User: The target is a YbaK/aminoacyl-tRNA synthetase-associated domain-containing protein from Eubacteriales.

Target sequence: MCEIMSDSSDEVIEKVSRLLNELDIDFKLYKHKEVFTIDDIDNLAIKFDGIYCKNLFLRNSKGDVHYLLIIKDSKKADLKRLAREIGSTRLSFASDEVLHEYLVLKPGSVTPFGLINDLNSEVVVLLDSDLVGLDKINFHPNINTATITVSYEGLNKFLKYRGNMVNIVKI

Starting minibinder sequence: GIKEVIQETYNAIKSYSKEAQKEINKGLKALIGKYFIDMEPSDADEDDVEDMREEVREKFKDYPEILKLGEKLADEFEKEVKAAN

Predicted structure:
Amino acid sequence: MCEIMSDSSDEVIEKVSRLLNELDIDFKLYKHKEVFTIDDIDNLAIKFDGIYCKNLFLRNSKGDVHYLLIIKDSKKADLKRLAREIGSTRLSFASDEVLHEYLVLKPGSVTPFGLINDLNSEVVVLLDSDLVGLDKINFHPNINTATITVSYEGLNKFLKYRGNMVNIVKI
Amino acid sequence: GIKEVIQETYNAIKSYSKEAQKEINKGLKALIGKYFIDMEPSDADEDDVEDMREEVREKFKDYPEILKLGEKLADEFEKEVKAAN
């Protein structure tokens, strides 16, 4: 049974890390404090080695198609250009309720690893071409008190396992 | 700035009951996570600013001092959105 994760942070982290191990994906795991305290704000400057991403959970105008955009954090997500490139109507951010419905994620923890909860592989992944071939990319393991570092190869292997449509985009 | 408003809000929360602190912290965490962590102001527009203000008003309607601070947080988000666009 694929139960919606609502329990301890260790159980959320373990579900992701166990899957990565089962898929023979190399990763490093870092546990850390949540971003929302004063100490967390000061710790925002503390970065693990590797590239960080913005992970934007988006919808089309009608709200019947959902996208997960994975883009280097140094780039601005030009949603108008992206919409044209993928042939979509206007793109906007999905609601907290929809984020929870599809990925079982809380705001602040959006990550491709939430796709383990998209049981029907309905979310369309939009992957920044600048991530292709990178050695170290950092993502939350479905909770913002930990970070997992994987290579692009590892991310791609995970995405293929999930079976979601993946479009590599230039943005 | 954003950090100062967040600090001020956390200081104000300390004067409330433990039950209220839990509720207010949950709302604040959701707002920060959505509008400053996941979305980031550079990727947002004026509709997102209005959504944030509505969410602030709904989450903090029972806590007038926190509501005022939440509106300041939305003001900071709006400044960042305008600066990025």
């Amino acid at each position: 049974m694929c139960e919606i994760m609502s329990d301890s942070s260790d159980e959320v982290i373990e579900k992701v890390s166990r899957l990565l191990n089962e898929l023979d994906i190399d990763f490093k795991l870092y546990k850390h404090k949540e971003v929302f305290t004063i100490d967390d704000i000061d710790n925002l400057a503390i970065k693990f080695d590797g590239i960080y991403c913005k992970n934007l959970f988006l919808r089309n105008s009608k709200g019947d198609v959902h996208y997960l955009l994975i883009i280097k954090d140094s780039k601005k997500a030009d949603l108008k250009r992206l919409a044209r490139e993928i042939g979509s109507t206007r793109l906007s951010f999905a609601s907290d309720e929809v984020l929870h419905e599809y990925l079982v994620l809380k705001p602040g923890s959006v990550t491709p690893f939430g796709l383990i909860n998209d049981l029907n592989s309905e979310v369309v992944v939009l992957l920044d071409s600048d991530l292709v071939g990178l050695d170290k990319i950092n993502f939350h393991p479905n909770i913002n008190t930990a970070t997992i570092t994987v290579s692009y190869e590892g991310l791609n292997k995970f995405l293929k396992y999930r079976g979601n449509m993946v479009n590599i985009v230039k943005i | 700035g954003i950090k100062e408003v967040i600090q001020e809000t956390y200081n104000a929360i300390k004067s409330y009951s433990k039950e209220a602190q839990k509720e207010i912290n949950k709302g604040l965490k959701a707002l920060i996570g959505k509008y400053f962590i996941d979305m980031e102001p550079s990727d947002a527009d004026e509709d997102d600013v209005e959504d944030m203000r509505e969410e602030v008003r709904e989450k903090f309607k029972d806590y007038p001092e926190i509501l005022k601070l939440g509106e300041k947080l939305a003001d900071e988000f709006e400044k960042e959105v305008k600066a990025a666009n």

None of these binders has been made or tested, so all structures and binding effects are predictions.

The first step puts valine in place of Asp38, in the binder's second helix. The aspartate hydrogen-bonds to the backbone of target Gly108 and rests against that glycine and Val110. What happens?

Advisor: The substitution is predicted to be damaging, so the starting design stays. The variant cannot be placed reliably on the target, which leaves its contacts unknown. A likely cause is that valine's side chain cannot make the hydrogen bond.

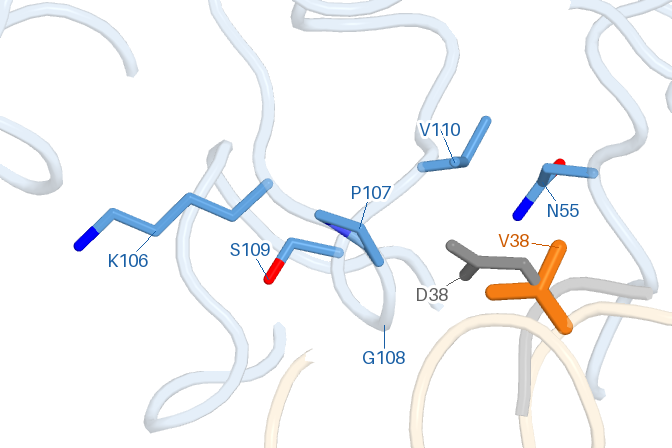
Valine in place of binder Asp38, laid onto the earlier pose, with the old side chain gray, the new one orange and target residues, including Gly108 and Val110, blue. In every panel, a dashed line is a polar contact in that particular model; a bond that most other predictions lack is treated as absent in the text.

User: What about leucine in place of the same Asp38, facing target Gly108 and Val110?

Advisor: This too is predicted to be damaging relative to the start, and it is dropped. Again no dependable arrangement emerges. Leucine is closer to aspartate in shape, but it probably suffers from the same lack of a polar group for the target's backbone.

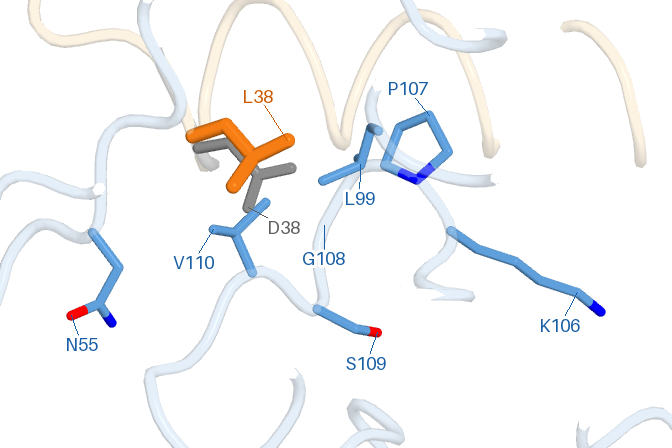
Leucine in place of binder Asp38, superimposed on the earlier pose near target Asn55, Gly108 and Val110.

User: Binder Gly33, also in the second helix, makes a backbone-to-backbone hydrogen bond with target Gly108. How does isoleucine in place of Gly33 fare?

Advisor: The predicted effect is damaging, and the start remains the best design so far. The variant's position on the target is uncertain. Glycine lets two backbones approach closely, and a branched side chain may hold them apart.

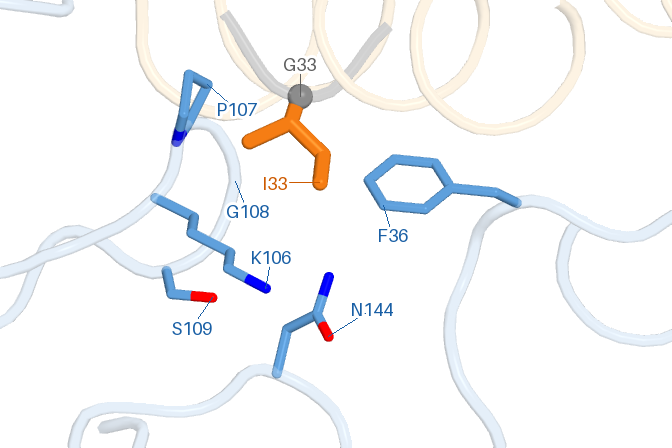
Isoleucine in place of binder Gly33, laid onto the earlier pose beside target Phe36, Pro107 and Gly108.

User: And lysine in place of Gly33, at that same contact with target Gly108?

Advisor: Lysine is predicted to be severely damaging, so glycine stays. There is no trustworthy model of the complex to explain the size of the loss. Since a flexible side chain loses as well as a branched one, the position may simply have too little room.

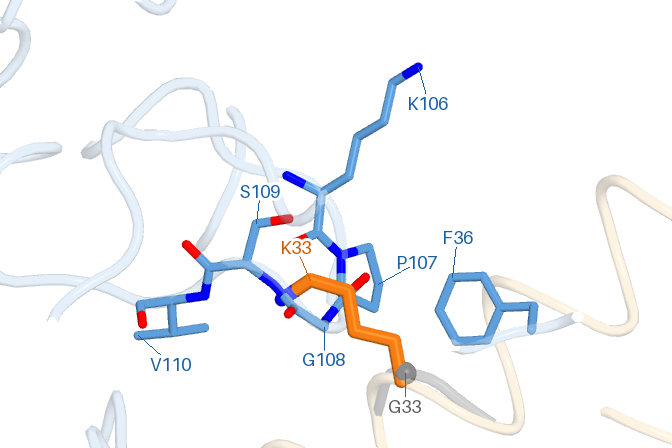
Lysine in place of binder Gly33, superimposed on the earlier pose with target Phe36 and Lys106 through Val110.

User: The next step puts serine in place of Ala30, a residue of the binder's second helix that only grazes target Pro107. What follows?

Advisor: Serine is predicted to be strongly advantageous, and this becomes the best design so far. Ser30 hydrogen-bonds to target Asp96. Elsewhere, binder Tyr35 comes against target Phe93, binder Asp45 and Asp47 switch their salt bridges from target Arg90 to Lys80, and binder Lys29 loses its bridge to target Glu34. The hydroxyl plausibly helps by giving the target's carboxylate a partner with little added bulk, though the other rearrangements may contribute.

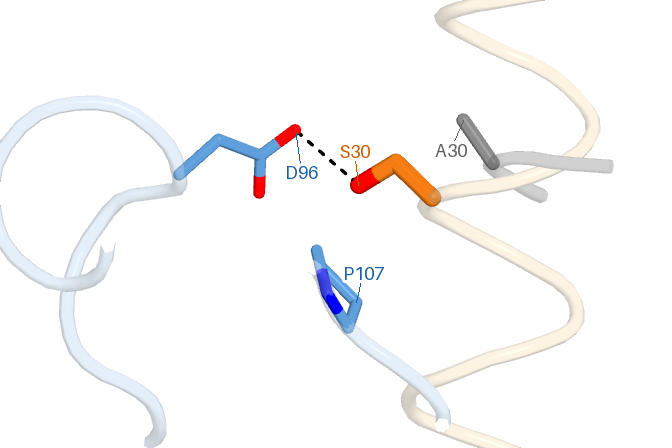
Serine in place of binder Ala30, with target Asp96 and Pro107.

User: With Ser30 carried forward, what does valine in place of Ile32 do? This isoleucine in the second helix lies against target Phe36.

Advisor: It is predicted to be tolerated, with essentially no change, and the best design so far keeps isoleucine. Val32 has no persistent contact with the target. Meanwhile binder Tyr10 gains a hydrogen bond to target Asp39, and binder Asp47 settles against target Arg90 in a salt bridge. Either the Phe36 contact matters little or these gains offset it.

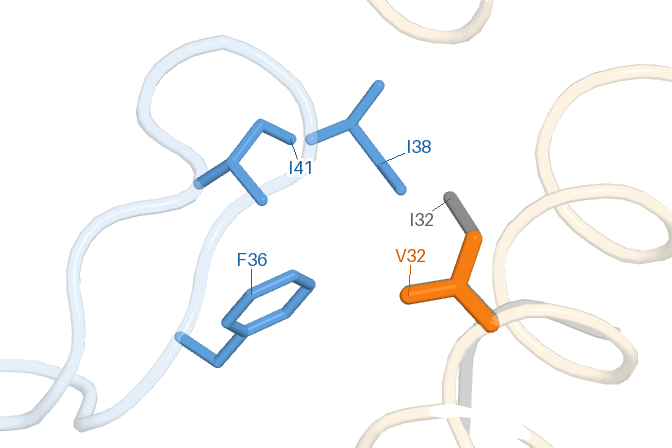
Valine in place of binder Ile32, near target Phe36, Ile38 and Ile41.

User: Now leucine in place of Asp38 returns, this time alongside Ser30. The aspartate still hydrogen-bonds to target Gly108 and touches Val110. How does it go?

Advisor: Here the substitution is predicted to be highly damaging, and it is discarded. The binder shifts, and Leu38 lies against target Lys54, Leu56 and Phe93. Binder Ser30 reaches target Pro107, but binder Lys34, Ile37 and Glu40 lose their packing against target Pro107, Gly108 and Lys54, respectively. Leucine seems to favor a more hydrophobic patch at the expense of the fit along the Gly108 loop.

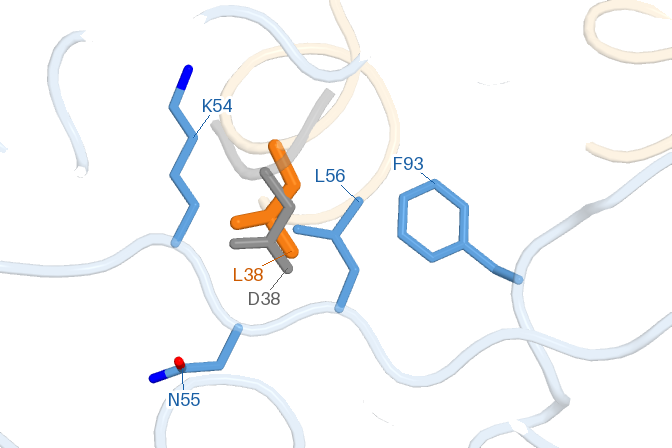
Leucine in place of binder Asp38, with the old binder laid onto the new pose near target Lys54, Leu56 and Phe93.

User: This step combines isoleucine in place of Glu23 with arginine in place of Ser42. Glu23, in the second helix, has no lasting contact with the target, and Ser42, in the following loop, just brushes target Lys76. What is the result?

Advisor: Together they are predicted to be advantageous, and both join Ser30 in the best design so far. Ile23 makes no steady contact either. Arg42 hydrogen-bonds to the backbone of target Asp73 and Ser74, although it lies near the like charge of target Lys54. Binder Asp47 loses its salt bridge to target Lys80. Arginine's long reach to the backbone is a plausible source of the gain, but neither substitution appears alone, so the credit cannot be divided.

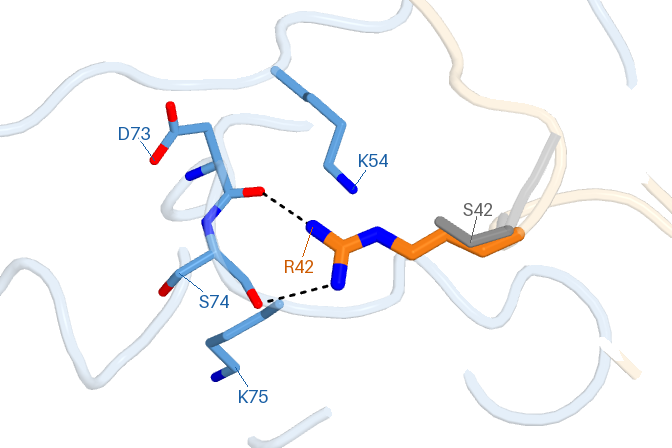
Arginine in place of binder Ser42, with target Lys54, Asp73, Ser74 and Lys75.

User: In the second helix, binder Lys29 now leans on target Phe36. What about arginine in place of Lys29?

Advisor: Arginine is predicted to be tolerated, leaving things about level, and is not carried forward. It forms a salt bridge with target Glu34, while binder Lys3 loses its bridge to target Asp42. The gains and losses may roughly cancel.

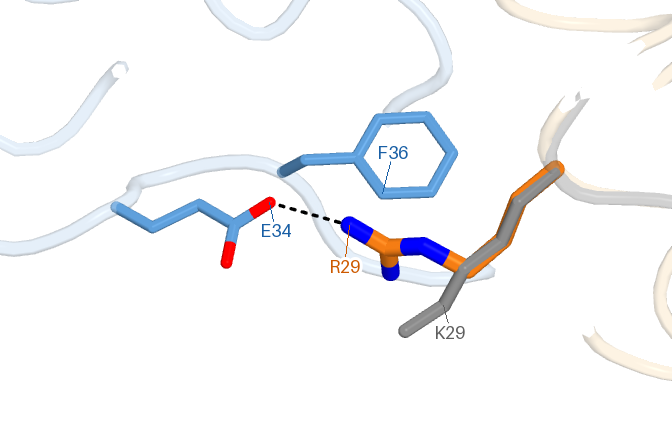
Arginine in place of binder Lys29, beside target Glu34 and Phe36.

User: Suppose glutamine goes in place of Asp38, which retains its hydrogen bond to target Gly108 and its contact with Val110?

Advisor: That is predicted to be very damaging, so aspartate stays. The binder moves, with Gln38 against target Leu56 and Phe93, and binder Lys34, Ile37 and Glu40 lose the same packing as with leucine. Polarity alone appears insufficient. Taken together, valine, leucine and glutamine suggest that the Gly108 loop suits a short side chain ending in a carboxylate.

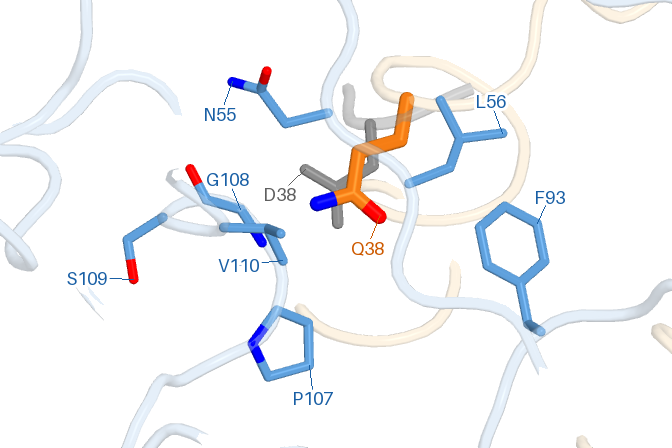
Glutamine in place of binder Asp38, with target Leu56, Phe93 and Pro107 through Val110.

User: Next come threonine in place of Ile32 and alanine in place of Ile37, both in the second helix. In the best design so far, Ile32 touches target Ile41, and Ile37 sits against target Phe36 and Gly108. How does the pair do?

Advisor: The pair is predicted to be severely damaging, and neither is kept. Thr32 only skims target Phe36, and Ala37 hardly reaches Phe36 or Gly108. Binder Asp38, Met39 and Asp45 gain contacts with target Phe93, Leu56 and Lys80, respectively. However, binder Lys3 loses its salt bridge to target Asp42, and binder Tyr10 and Glu40 lose their packing against target Ile38 and Lys54. Reduced hydrophobic cover around Phe36 is a reasonable explanation. The tolerance of valine at position 32 casts some suspicion on Ala37, but threonine is more polar than valine and could share the blame.

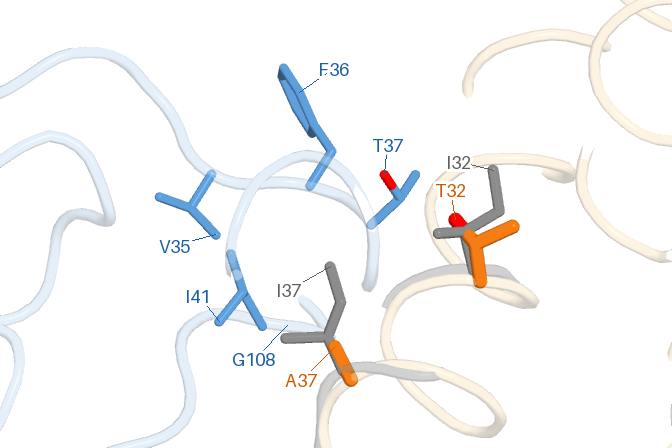
Alanine in place of binder Ile37 and threonine in place of binder Ile32, near target Phe36, Ile41 and Gly108.

User: What about tryptophan in place of Tyr10 together with valine in place of Gly33? Tyr10, in the first helix, rests on target Ile38, and Gly33 now makes only glancing contact with target Pro107 and Gly108.

Advisor: A strongly damaging effect is predicted, and the best design so far is unchanged. Trp10 contacts target Ile38 and Asp39, and Val33 presses on target Gly108. Binder Lys29 gains a salt bridge to target Glu34, and binder Ser30 and Asp38 meet target Pro107 and Leu56. Yet binder Lys34 loses its hold on target Pro107, as does binder Ile37 on target Phe36 and Gly108. Valine may wedge the helix away from the loop, in keeping with the other Gly33 variants, though tryptophan's part cannot be separated out.

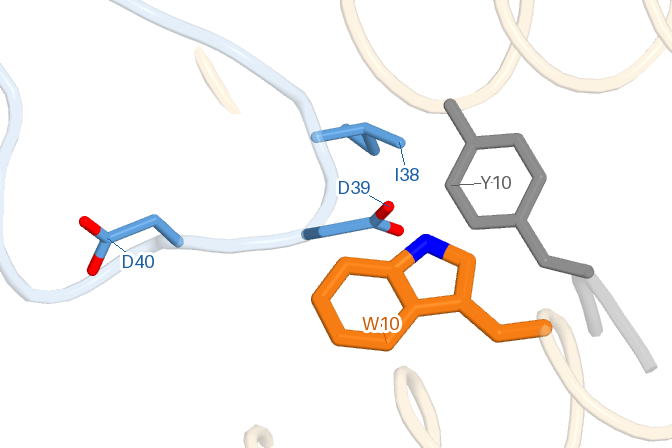
Tryptophan in place of binder Tyr10, with target Ile38, Asp39 and Asp40.

User: Binder Met39, in the loop after the second helix, lies against target Phe93. What does tyrosine in place of Met39 bring?

Advisor: It is predicted to be highly damaging, so methionine is retained. Tyr39 touches target Leu56, Leu79 and Phe93, while binder Arg42 loses its hydrogen bond to the backbone of target Ser74. These contacts do not readily explain so large a loss. Perhaps a rigid ring with a hydroxyl fits this hydrophobic patch less comfortably than flexible methionine.

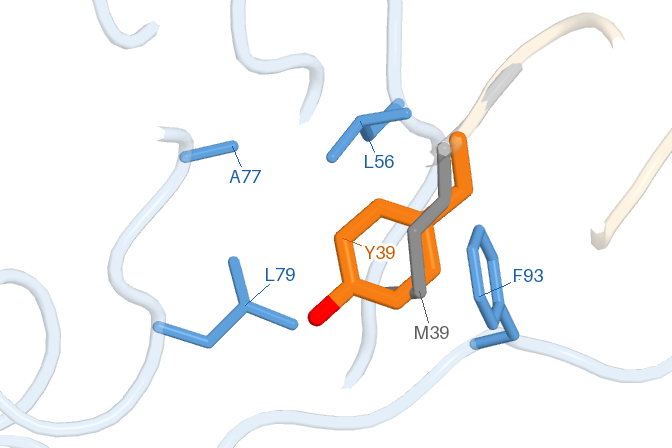
Tyrosine in place of binder Met39, among target Leu56, Ala77, Leu79 and Phe93.

User: Its neighbor in the binder's loop, Glu40, rests against target Lys54. How does glycine in place of Glu40 turn out?

Advisor: The prediction is that it is severely damaging, and it is set aside. Gly40 has no stable contact with the target, and binder Asp38 loses its packing against target Val110. Glycine removes an acidic side chain beside a lysine and may also loosen the loop next to Asp38.

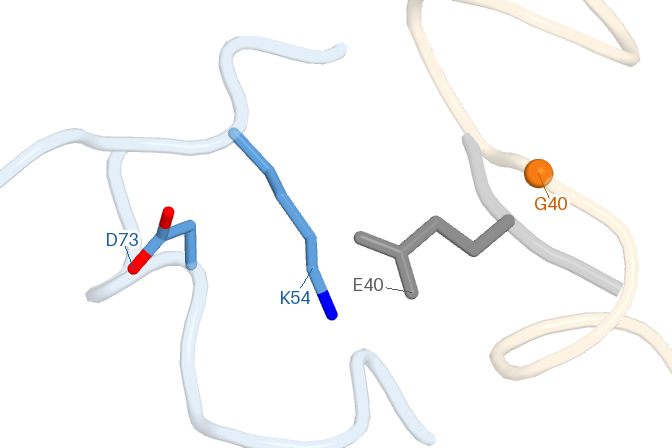
Glycine in place of binder Glu40, with target Lys54 and Asp73.

User: In the third helix, binder Asp48 forms a salt bridge with target Arg90. What happens with isoleucine in place of Asp48?

Advisor: Isoleucine is predicted to be advantageous and is carried forward. It makes only faint contact with target Leu79, Arg90, Leu91 and Ser92, while binder Met39 gains packing against target Leu56. Such light contacts leave the reason uncertain. A nonpolar side chain may suit this partly hydrophobic surface and help Met39 settle, and an exposed salt bridge is often worth little.

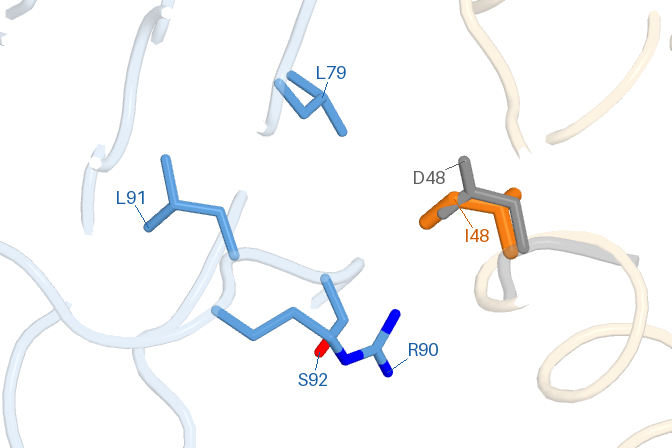
Isoleucine in place of binder Asp48, near target Leu79, Arg90, Leu91 and Ser92.

User: Which design is best overall?

Advisor: It is the one with isoleucine in place of Glu23, serine in place of Ala30, arginine in place of Ser42 and isoleucine in place of Asp48. Relative to the start, the combination is predicted to be strongly advantageous, and its interface is modelled with confidence.

Final sequence: GIKEVIQETYNAIKSYSKEAQKIINKGLKSLIGKYFIDMEPRDADEDIVEDMREEVREKFKDYPEILKLGEKLADEFEKEVKAAN

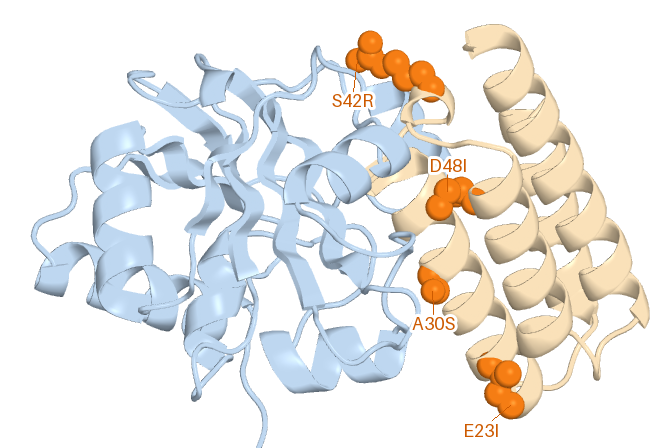
The whole final complex, with the target pale blue, the binder pale orange and the side chains that differ from the start as orange spheres.

User: What does this target want from a binder?

Advisor: The predictions favor an interface built on the binder's second helix and the loop after it. Along the target's Gly108 loop, they favor glycine at binder position 33 for close approach and aspartate at 38 for a hydrogen bond to the backbone. A sizeable hydrophobic residue at 37 probably helps cover target Phe36, and a small hydrogen-bond donor at 30 suits target Asp96.

In the binder's loop, they favor flexible methionine at 39 against target Leu56 and Phe93, and glutamate at 40 beside target Lys54. Arginine at 42 reaches the target's backbone, though its predicted benefit is seen only together with Ile23. In the third helix, isoleucine is preferred to aspartate at 48. Binder Lys34, Tyr35 and Asp43 also make modelled contacts, but no step varies them.

Conservative substitutions at binder positions 29 and 32 are predicted to be tolerated. The predictions argue against replacing Asp38, adding bulk at 33, trimming Ile32 and Ile37 together, or putting tyrosine at 39 or glycine at 40. They also caution against gaining new contacts at the cost of the fit along the target's Gly108 loop.